# Shaping a nanobody against a DUF6673 protein

The target is a DUF6673 domain-containing protein from Anaerotruncus, and the sequence shown may be just one domain of it. The site is a mostly helical surface where hydrophobic side chains lie among polar and charged ones. The binder is a 115-residue nanobody (VHH).

Target sequence: MVKKFEFGSSRLDLDIAGNTFSISVADAGLAERLSRFGEEAIERSQNIRESEDVARQLAEACDFCDRTLDGVLGGGASEKIFSGREKDLFERIEVMNFLIDEINAFRAERLQKYSPNRAARRVKK

Starting nanobody: QVQLVESGGALVQPGGSLRLSCAASGFPVIFFQFRWYRQAPGKEREWVAGMGPGEGGTSYEDSVKGRFTISRDDARNTVYLQMNSLKPEDTAVYYCNVNVALNYWGQGTQVTVSS

Computed backbone of the complex, before any changes:
Amino acid sequence: MVKKFEFGSSRLDLDIAGNTFSISVADAGLAERLSRFGEEAIERSQNIRESEDVARQLAEACDFCDRTLDGVLGGGASEKIFSGREKDLFERIEVMNFLIDEINAFRAERLQKYSPNRAARRVKK
Amino acid sequence: QVQLVESGGALVQPGGSLRLSCAASGFPVIFFQFRWYRQAPGKEREWVAGMGPGEGGTSYEDSVKGRFTISRDDARNTVYLQMNSLKPEDTAVYYCNVNVALNYWGQGTQVTVSS
């Protein structure tokens, strides 16, 4: 009997606003980009709250979200997702939350597969 | 400095009501997704309710639908969980959570529903 080893897929497939994307969640740079996004999002949220130029701060925050989406999903992703829509920060945050949740869920499932106590480490939605 | 502080946990009789508070500091609550979780003794932490940023929707675990309501007060920078028609099976430590690429948690507040 031949013993086999096959590599599992590290790609997460997503449908966002009718657009399909495929990303590698094994990329260590992805984890760093998400960590930096979280930190800067907190800082930018305070700047918007304290700003006398709220419109500019909201636009800059949208641009930041769009750059992050493009860096994670591939160039042009934010343009596809938000095509025909007004520049809306809350919509961008909801897309980022969806993306973060799906990445974390996919990574948790993979980690569970290789953990010594897989049955005892269930992830809820 | 991101901080979440839960309060409002107490001992109540079955059928009673409580309102839990999650006071946030270091960021405005309106821009972030909030969730309530609970953990009963000897059980895994379970999701209870969630609220999206801005005018984002709310969602609830099936066993609490119609009894629990998540809400937000932006002026006080606080998220609430209104719990009505409490049952002994609602006894748990309740935690609030904010998801910003990394999860931030409060220390929890104890809710006990007992005769």

Numbering runs sequentially along each chain rather than following an antibody scheme. All structures and binding effects here are computed, and only experiments could confirm them.

At the start, the nanobody's CDR1 loop makes much of the contact. Its Pro28 rests against target Ser45, Gln46 and Arg49, its Phe31 against Ser45, Ile48, Leu89, Phe90 and Ile93, and its Arg35 forms a salt bridge with target Asp101. In CDR2, Pro53 meets target Phe90, Ile93 and Glu94, while Val100 and Ala101 of CDR3 meet target Gly38 and Leu34, respectively.

Each trial makes script-chosen substitutions in the template, meaning the best design so far, and is compared with it.

## Trial 1

What happens when CDR1 takes Ile30 to Tyr and Arg35 to His?

Prediction: The pair is expected to hurt binding greatly. In the template, Ile30 leans on target Phe90 and Arg35 pairs with target Asp101. The variant cannot be placed reliably, so its contacts are unknown. Tyrosine is bulkier than isoleucine, and histidine is shorter than arginine and usually uncharged, but neither can be singled out. The starting design remains the template.

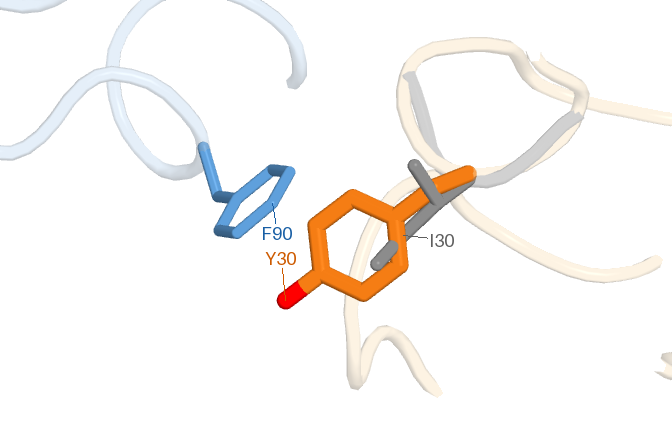
Ile30 to Tyr near target Phe90, with the variant laid onto the earlier pose; in close-ups the old side chain is gray, the new one orange and target residues blue. In every panel, a dashed line is a polar contact in that particular model; some don't hold up in repeat predictions, and the text doesn't count them.

## Trial 2

How does the nanobody respond to Pro28 to Tyr with Phe32 to Leu, both in CDR1?

Prediction: These substitutions are predicted to impair binding severely. Pro28 normally sits against target Ser45, Gln46 and Arg49, and Phe32 against Ile42 and Ser45. No dependable pose emerges for the variant. Added bulk at 28 or a missing ring at 32 could each disturb the fit along this helix. The template stays.

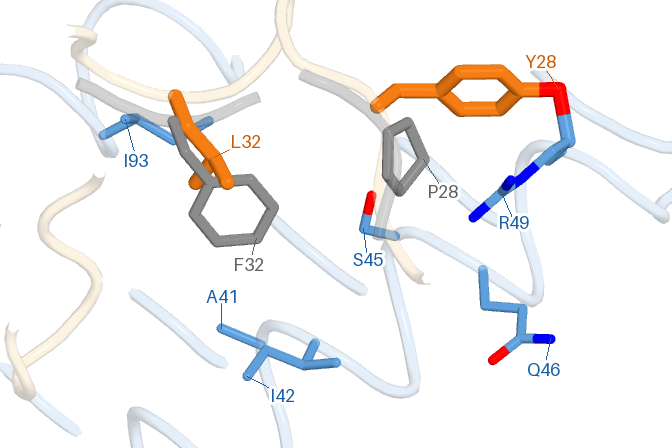
Pro28 to Tyr and Phe32 to Leu, with target residues including Ile42, Ser45, Gln46 and Arg49.

## Trial 3

What follows from Pro28 to Ser and Phe34 to Met in CDR1?

Prediction: Together they are predicted to improve binding, and this design becomes the template. Ser28 stays against target Ser45 and Arg49 and adds hydrogen bonding with Ser45, helped perhaps by the backbone NH and hydroxyl that proline lacks. Framework Asp74 and Ala75 gain backbone hydrogen bonds to target Arg49, and the binder's Ser59 reaches target Lys125. Pro53 loses target Glu94, and Asn99 its hydrogen bond to target Asp101. Position 34 has no lasting target contact in either form, but an indirect contribution cannot be excluded.

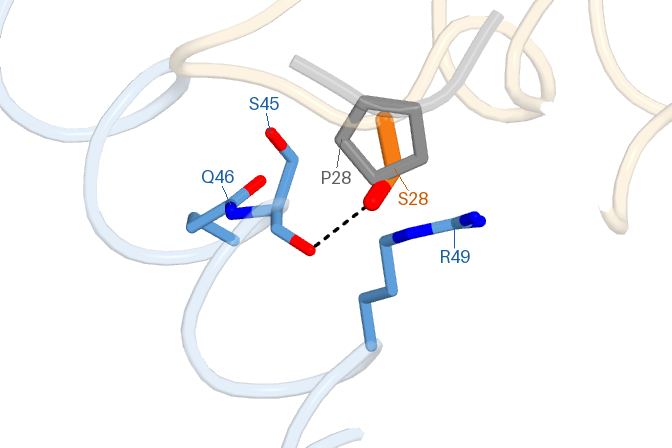
Pro28 to Ser beside target Ser45, Gln46 and Arg49.

## Trial 4

What does Gln33 to Arg do in CDR1?

Prediction: Binding is expected to stay about the same, so the template is kept. Gln33 only grazes target Asn97. The longer arginine also brushes target Asp101 and Lys125 but forms no salt bridge, which suggests that a nearby opposite charge offers little without a settled contact.

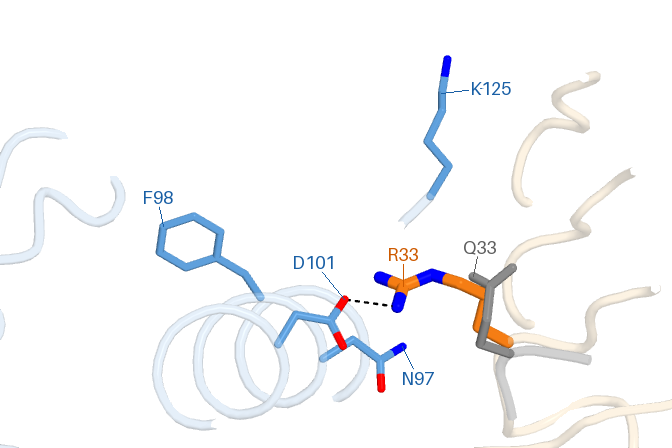
Gln33 to Arg among target Asn97, Phe98, Asp101 and Lys125.

## Trial 5

What is the effect of Gly54 to Ile in CDR2?

Prediction: A large loss of binding is expected, and the substitution is dropped. Glycine scarcely meets target Phe90, whereas isoleucine settles against Phe90 and Ile93, and Pro53 gains target Asn97. However, the binder's Ile30 and Phe31 both lose Phe90, and Ser59 loses target Lys125. The new side chain may displace better contacts, or the loop may need glycine's backbone freedom.

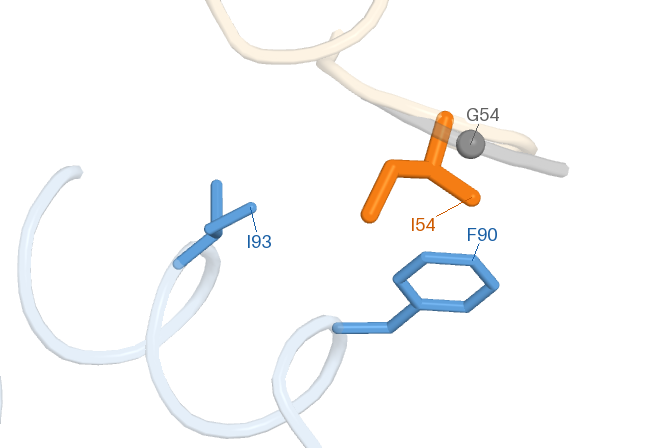
Gly54 to Ile next to target Phe90 and Ile93.

## Trial 6

How do Gly26 to Val in CDR1 and Gly54 to Gln in CDR2 fare together?

Prediction: They are predicted to impair binding sharply, leaving the template in place. Val26 merely skims target Ile42 and Gln46, as glycine does. Gln54 makes fuller contact with target Phe90, but the binder's Ser28 stops packing against target Ser45 and Arg49, and Ser59 loses target Lys125. Either glycine may allow a loop shape that larger residues disfavor.

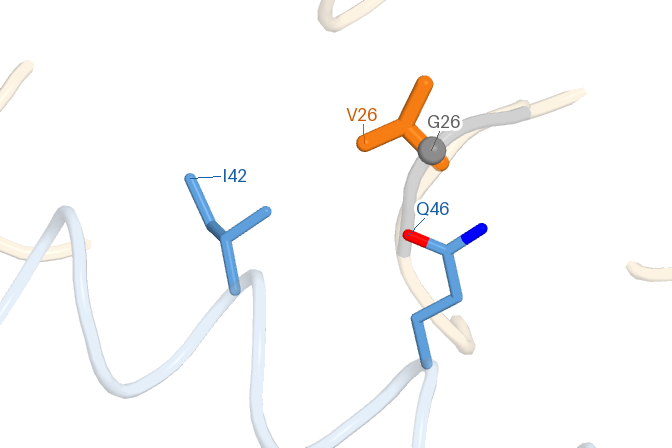
Gly26 to Val beside target Ile42 and Gln46.

## Trial 7

What comes of Phe31 to Leu in CDR1?

Prediction: This is expected to hurt binding badly, so Phe31 stays. In the template its ring lies among target Ser45, Ile48, Leu58, Leu89, Phe90 and Ile93. Leucine keeps Ser45, Phe90 and Ile93 but no longer reaches the rest. The binder's Ser28 also loosens against Ser45 and Ser59 loses target Lys125, although Pro53 regains target Glu94. This hydrophobic pocket appears to need a larger side chain to fill it.

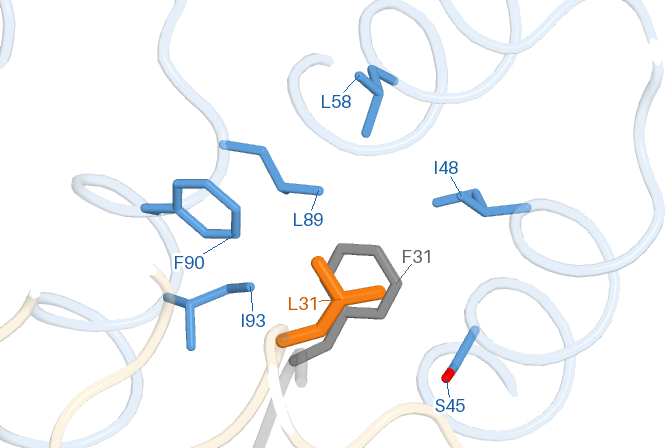
Phe31 to Leu among target Ser45, Ile48, Leu58, Leu89, Phe90 and Ile93.

## Trial 8

What results from Ile30 to Phe in CDR1 with Pro53 to Ile in CDR2?

Prediction: The combination is predicted to impair binding and is set aside. Phe30 contacts target Phe90 just as isoleucine does. Pro53 touches target Ile93, and Ile53 adds Phe90 and Glu94. These wider contacts do not explain the decline, though crowding around Phe90 or the loss of proline's rigidity might.

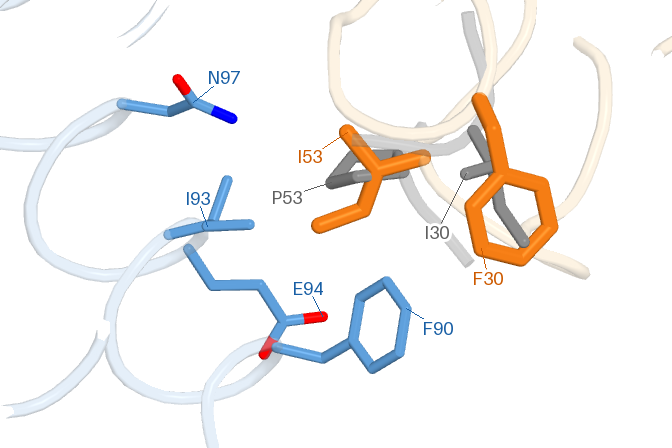
Pro53 to Ile and Ile30 to Phe, with target Phe90, Ile93, Glu94 and Asn97.

## Trial 9

What happens with Ser28 to Thr and Ile30 to Pro in CDR1?

Prediction: Little change in binding is expected, and the template stands. Threonine retains a hydroxyl and reproduces serine's interactions with target Ser45 and Arg49, while Pro30 has only a glancing contact with target Phe90. Pro53 picks up target Glu94, but Ser59 loses target Lys125, and framework Ala75 and Asn77 lose Arg49. Close packing between position 30 and Phe90 seems dispensable in this setting.

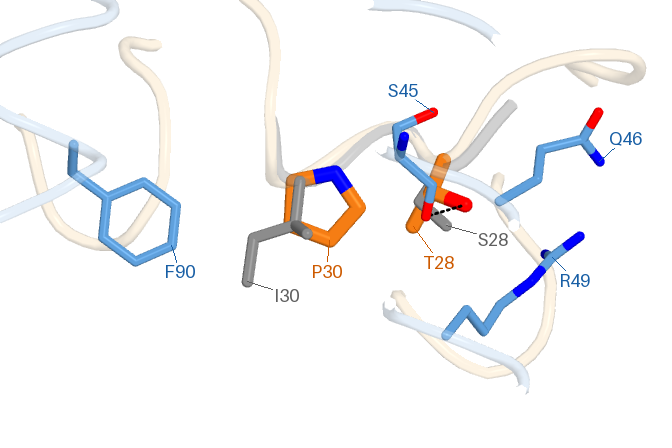
Ser28 to Thr and Ile30 to Pro, with target Ser45, Gln46, Arg49 and Phe90.

## Trial 10

How do Ile30 to Leu and Phe32 to Tyr affect CDR1's binding?

Prediction: The pair is predicted to impair binding heavily and is discarded. In the template, Ile30 meets target Phe90, and Phe32 lies against target Ala41, Ile42 and Ser45. The variant's pose is too uncertain to read. Tyrosine's hydroxyl might lack room against the helix, but the altered branching at position 30 could also matter.

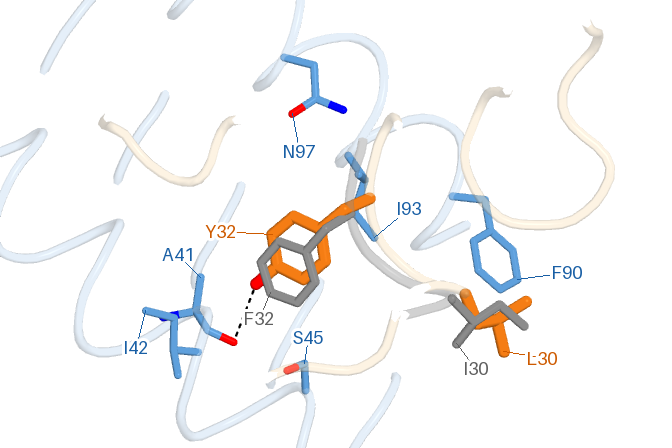
Phe32 to Tyr and Ile30 to Leu, with target residues including Ala41, Ile42, Ser45 and Phe90.

## Trial 11

What does Ser28 to Asp do in CDR1?

Prediction: Aspartate is expected to help binding, and it enters the template. It gives up serine's hydrogen bond to the backbone of target Ser45, but keeps its own backbone hydrogen bond and packing with that residue. It also forms a salt bridge with target Arg49. The binder's Ile30 and Phe31 now contact Arg49 too, while framework Ala75 and Asn77 let go of it, and Pro53 regains target Glu94. The negative charge probably helps hold the arginine against CDR1.

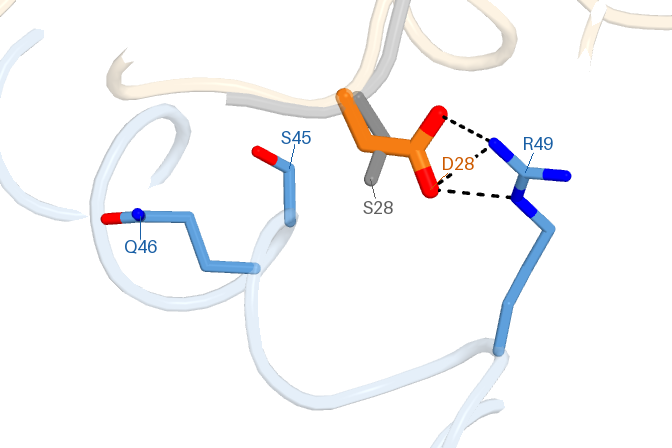
Ser28 to Asp beside target Ser45, Gln46 and Arg49.

## Trial 12

What follows from Gly26 to Thr in CDR1?

Prediction: Binding is expected to suffer greatly, so glycine is retained. Where Gly26 lightly brushes target Ile42 and Gln46, Thr26 makes a backbone hydrogen bond to Gln46. Yet the binder's Ile30 and Phe31 both lose target Arg49. Threonine, like the valine of trial 6, branches close to the backbone and may force the loop into a less suitable shape.

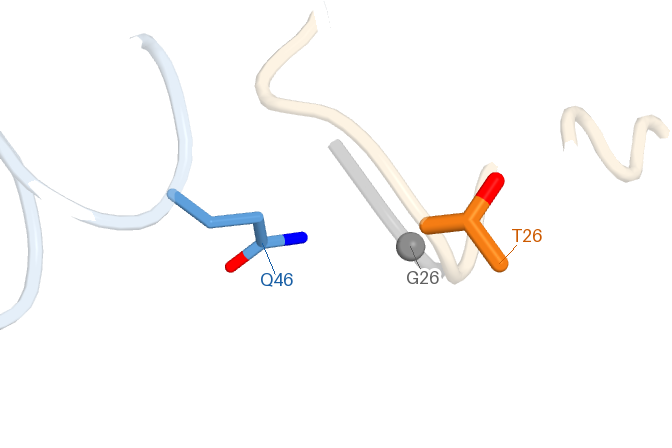
Gly26 to Thr next to target Gln46.

## Trial 13

What is the effect of Ser59 to Arg in CDR2?

Prediction: Binding is predicted to be essentially unchanged, and the template carries on. Neither serine nor arginine holds a persistent target contact here, which probably explains why the added size and charge matter so little.

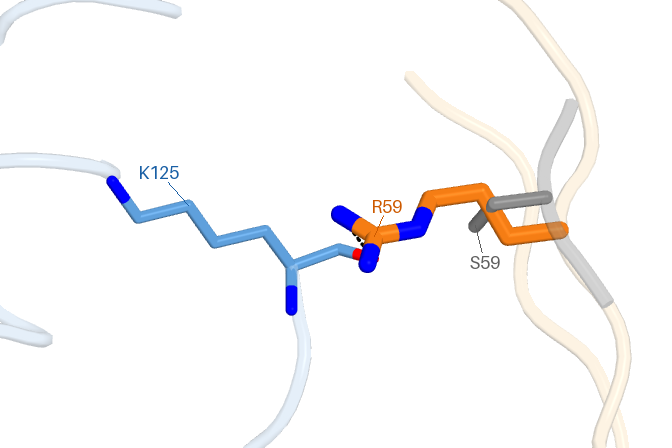
Ser59 to Arg, drawn with target Lys125.

## Trial 14

How does Asp28 to Tyr fare in CDR1?

Prediction: Tyrosine is predicted to impair binding markedly, and Asp28 stays. The salt bridge with target Arg49 and the interactions with Ser45 disappear. The ring instead lies against target Gln46, Arg49 and Glu50, with a hydrogen bond to Glu50. The binder's Gly26 gains a backbone hydrogen bond to Gln46, but Ile30 and Asp74 lose Arg49. The new contacts apparently cannot replace a compact, charged anchor.

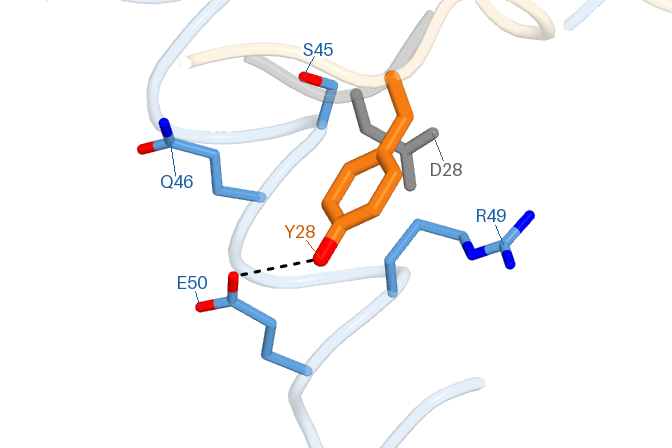
Asp28 to Tyr among target Ser45, Gln46, Arg49 and Glu50.

## Trial 15

What comes of Arg35 to Phe in CDR1 with Leu102 to Asn in CDR3?

Prediction: The pair is expected to help binding, and both substitutions join the template. Arg35's salt bridge with target Asp101 is gone, and Phe35 finds no regular partner on the target. Asn102 grazes target Ser35 and Glu39, where leucine has no sustained contact. The binder's Gln33 settles against target Asn97, while Pro53 loses target Glu94. These contacts do not clearly explain the gain, and neither substitution can claim it alone, but the salt bridge appears unnecessary here.

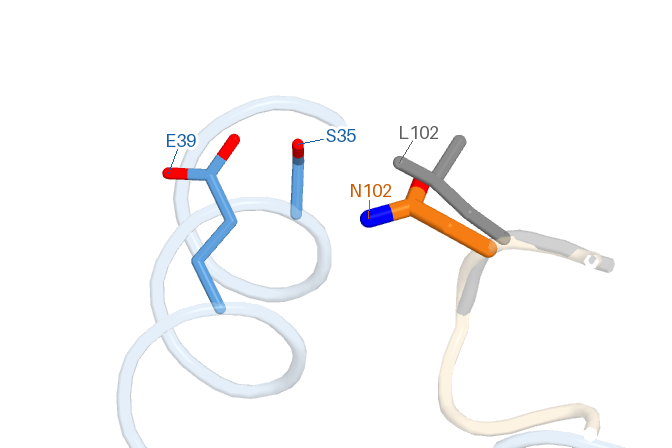
Leu102 to Asn near target Ser35 and Glu39.

## Trial 16

What happens with Asp28 to Ser in CDR1?

Prediction: Serine is expected to hurt binding substantially and is not kept. It preserves the backbone hydrogen bond to target Ser45 but loses the packing there and the salt bridge with target Arg49. This reversal of trial 11 supports the inference that the negative charge matters.

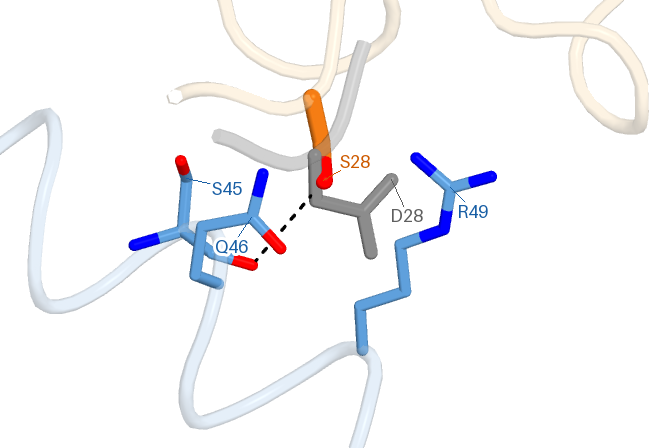
Asp28 to Ser beside target Ser45, Gln46 and Arg49.

## Trial 17

What does Asp28 to Tyr do in a template carrying Phe35 and Asn102?

Prediction: It is predicted to impair binding severely, so the template is unchanged. The nanobody adopts a different pose, with position 28 away from target Ser45 and Arg49. Tyr28 instead hydrogen bonds to the backbone of target Ser24 and rests against target Leu30 and Val72. The shift suggests that Asp28 helps set the binder's placement.

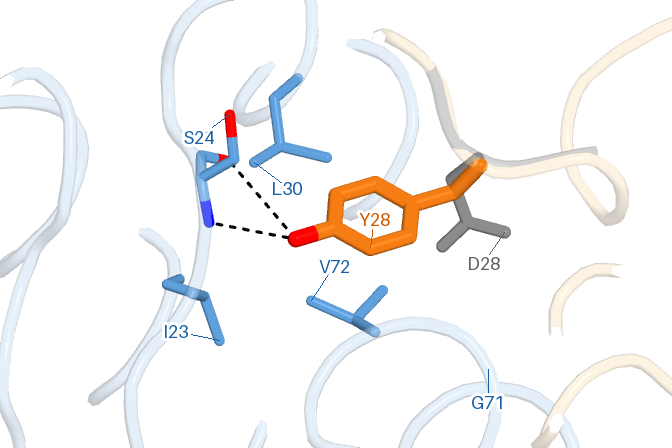
Asp28 to Tyr with the template laid onto the variant's pose, showing target Ile23, Ser24, Leu30, Gly71 and Val72.

## The resulting design

The best design comes from trial 15 and differs from the start by Pro28 to Asp, Phe34 to Met, Arg35 to Phe and Leu102 to Asn. It is predicted to bind far better than the starting nanobody, with a confidently modelled interface.

Final nanobody: QVQLVESGGALVQPGGSLRLSCAASGFDVIFFQMFWYRQAPGKEREWVAGMGPGEGGTSYEDSVKGRFTISRDDARNTVYLQMNSLKPEDTAVYYCNVNVANNYWGQGTQVTVSS

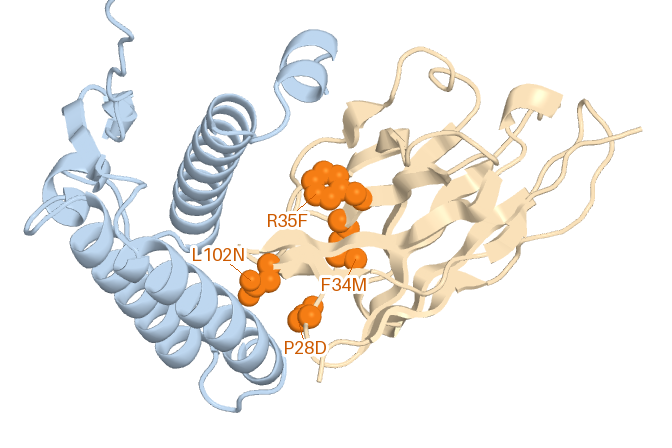
The whole final complex, with the target pale blue, the binder pale orange and side chains that differ from the start shown as orange spheres.

## What this target wants

The predictions favor a compact acidic residue at binder position 28, pairing with target Arg49 while its backbone bonds to Ser45. They also favor phenylalanine at 31, filling the pocket around target Ile48, Leu89, Phe90 and Ile93.

Hydrophobic contacts complete the modelled interface. The binder's Phe32 covers target Ala41, Ile42 and Ser45, and Val2, Phe27 and Tyr104 also gather around Ile42. Pro53 meets target Phe90 and Ile93, Val100 meets target Phe37 and Gly38, and Ala101 meets target Leu34 and Ile100. Phe32 and Pro53 seem worth keeping, though each is replaced only alongside another substitution. The binder's Met34, Phe35 and Asn102 arrive in favorable pairs, so their individual value is unknown.

The predictions argue against tyrosine at binder position 28, leucine at 31, and replacing the glycines at 26 and 54, even when that adds a contact. Arginine at 33 or 59 brings no expected benefit, and a salt bridge to target Asp101 appears optional.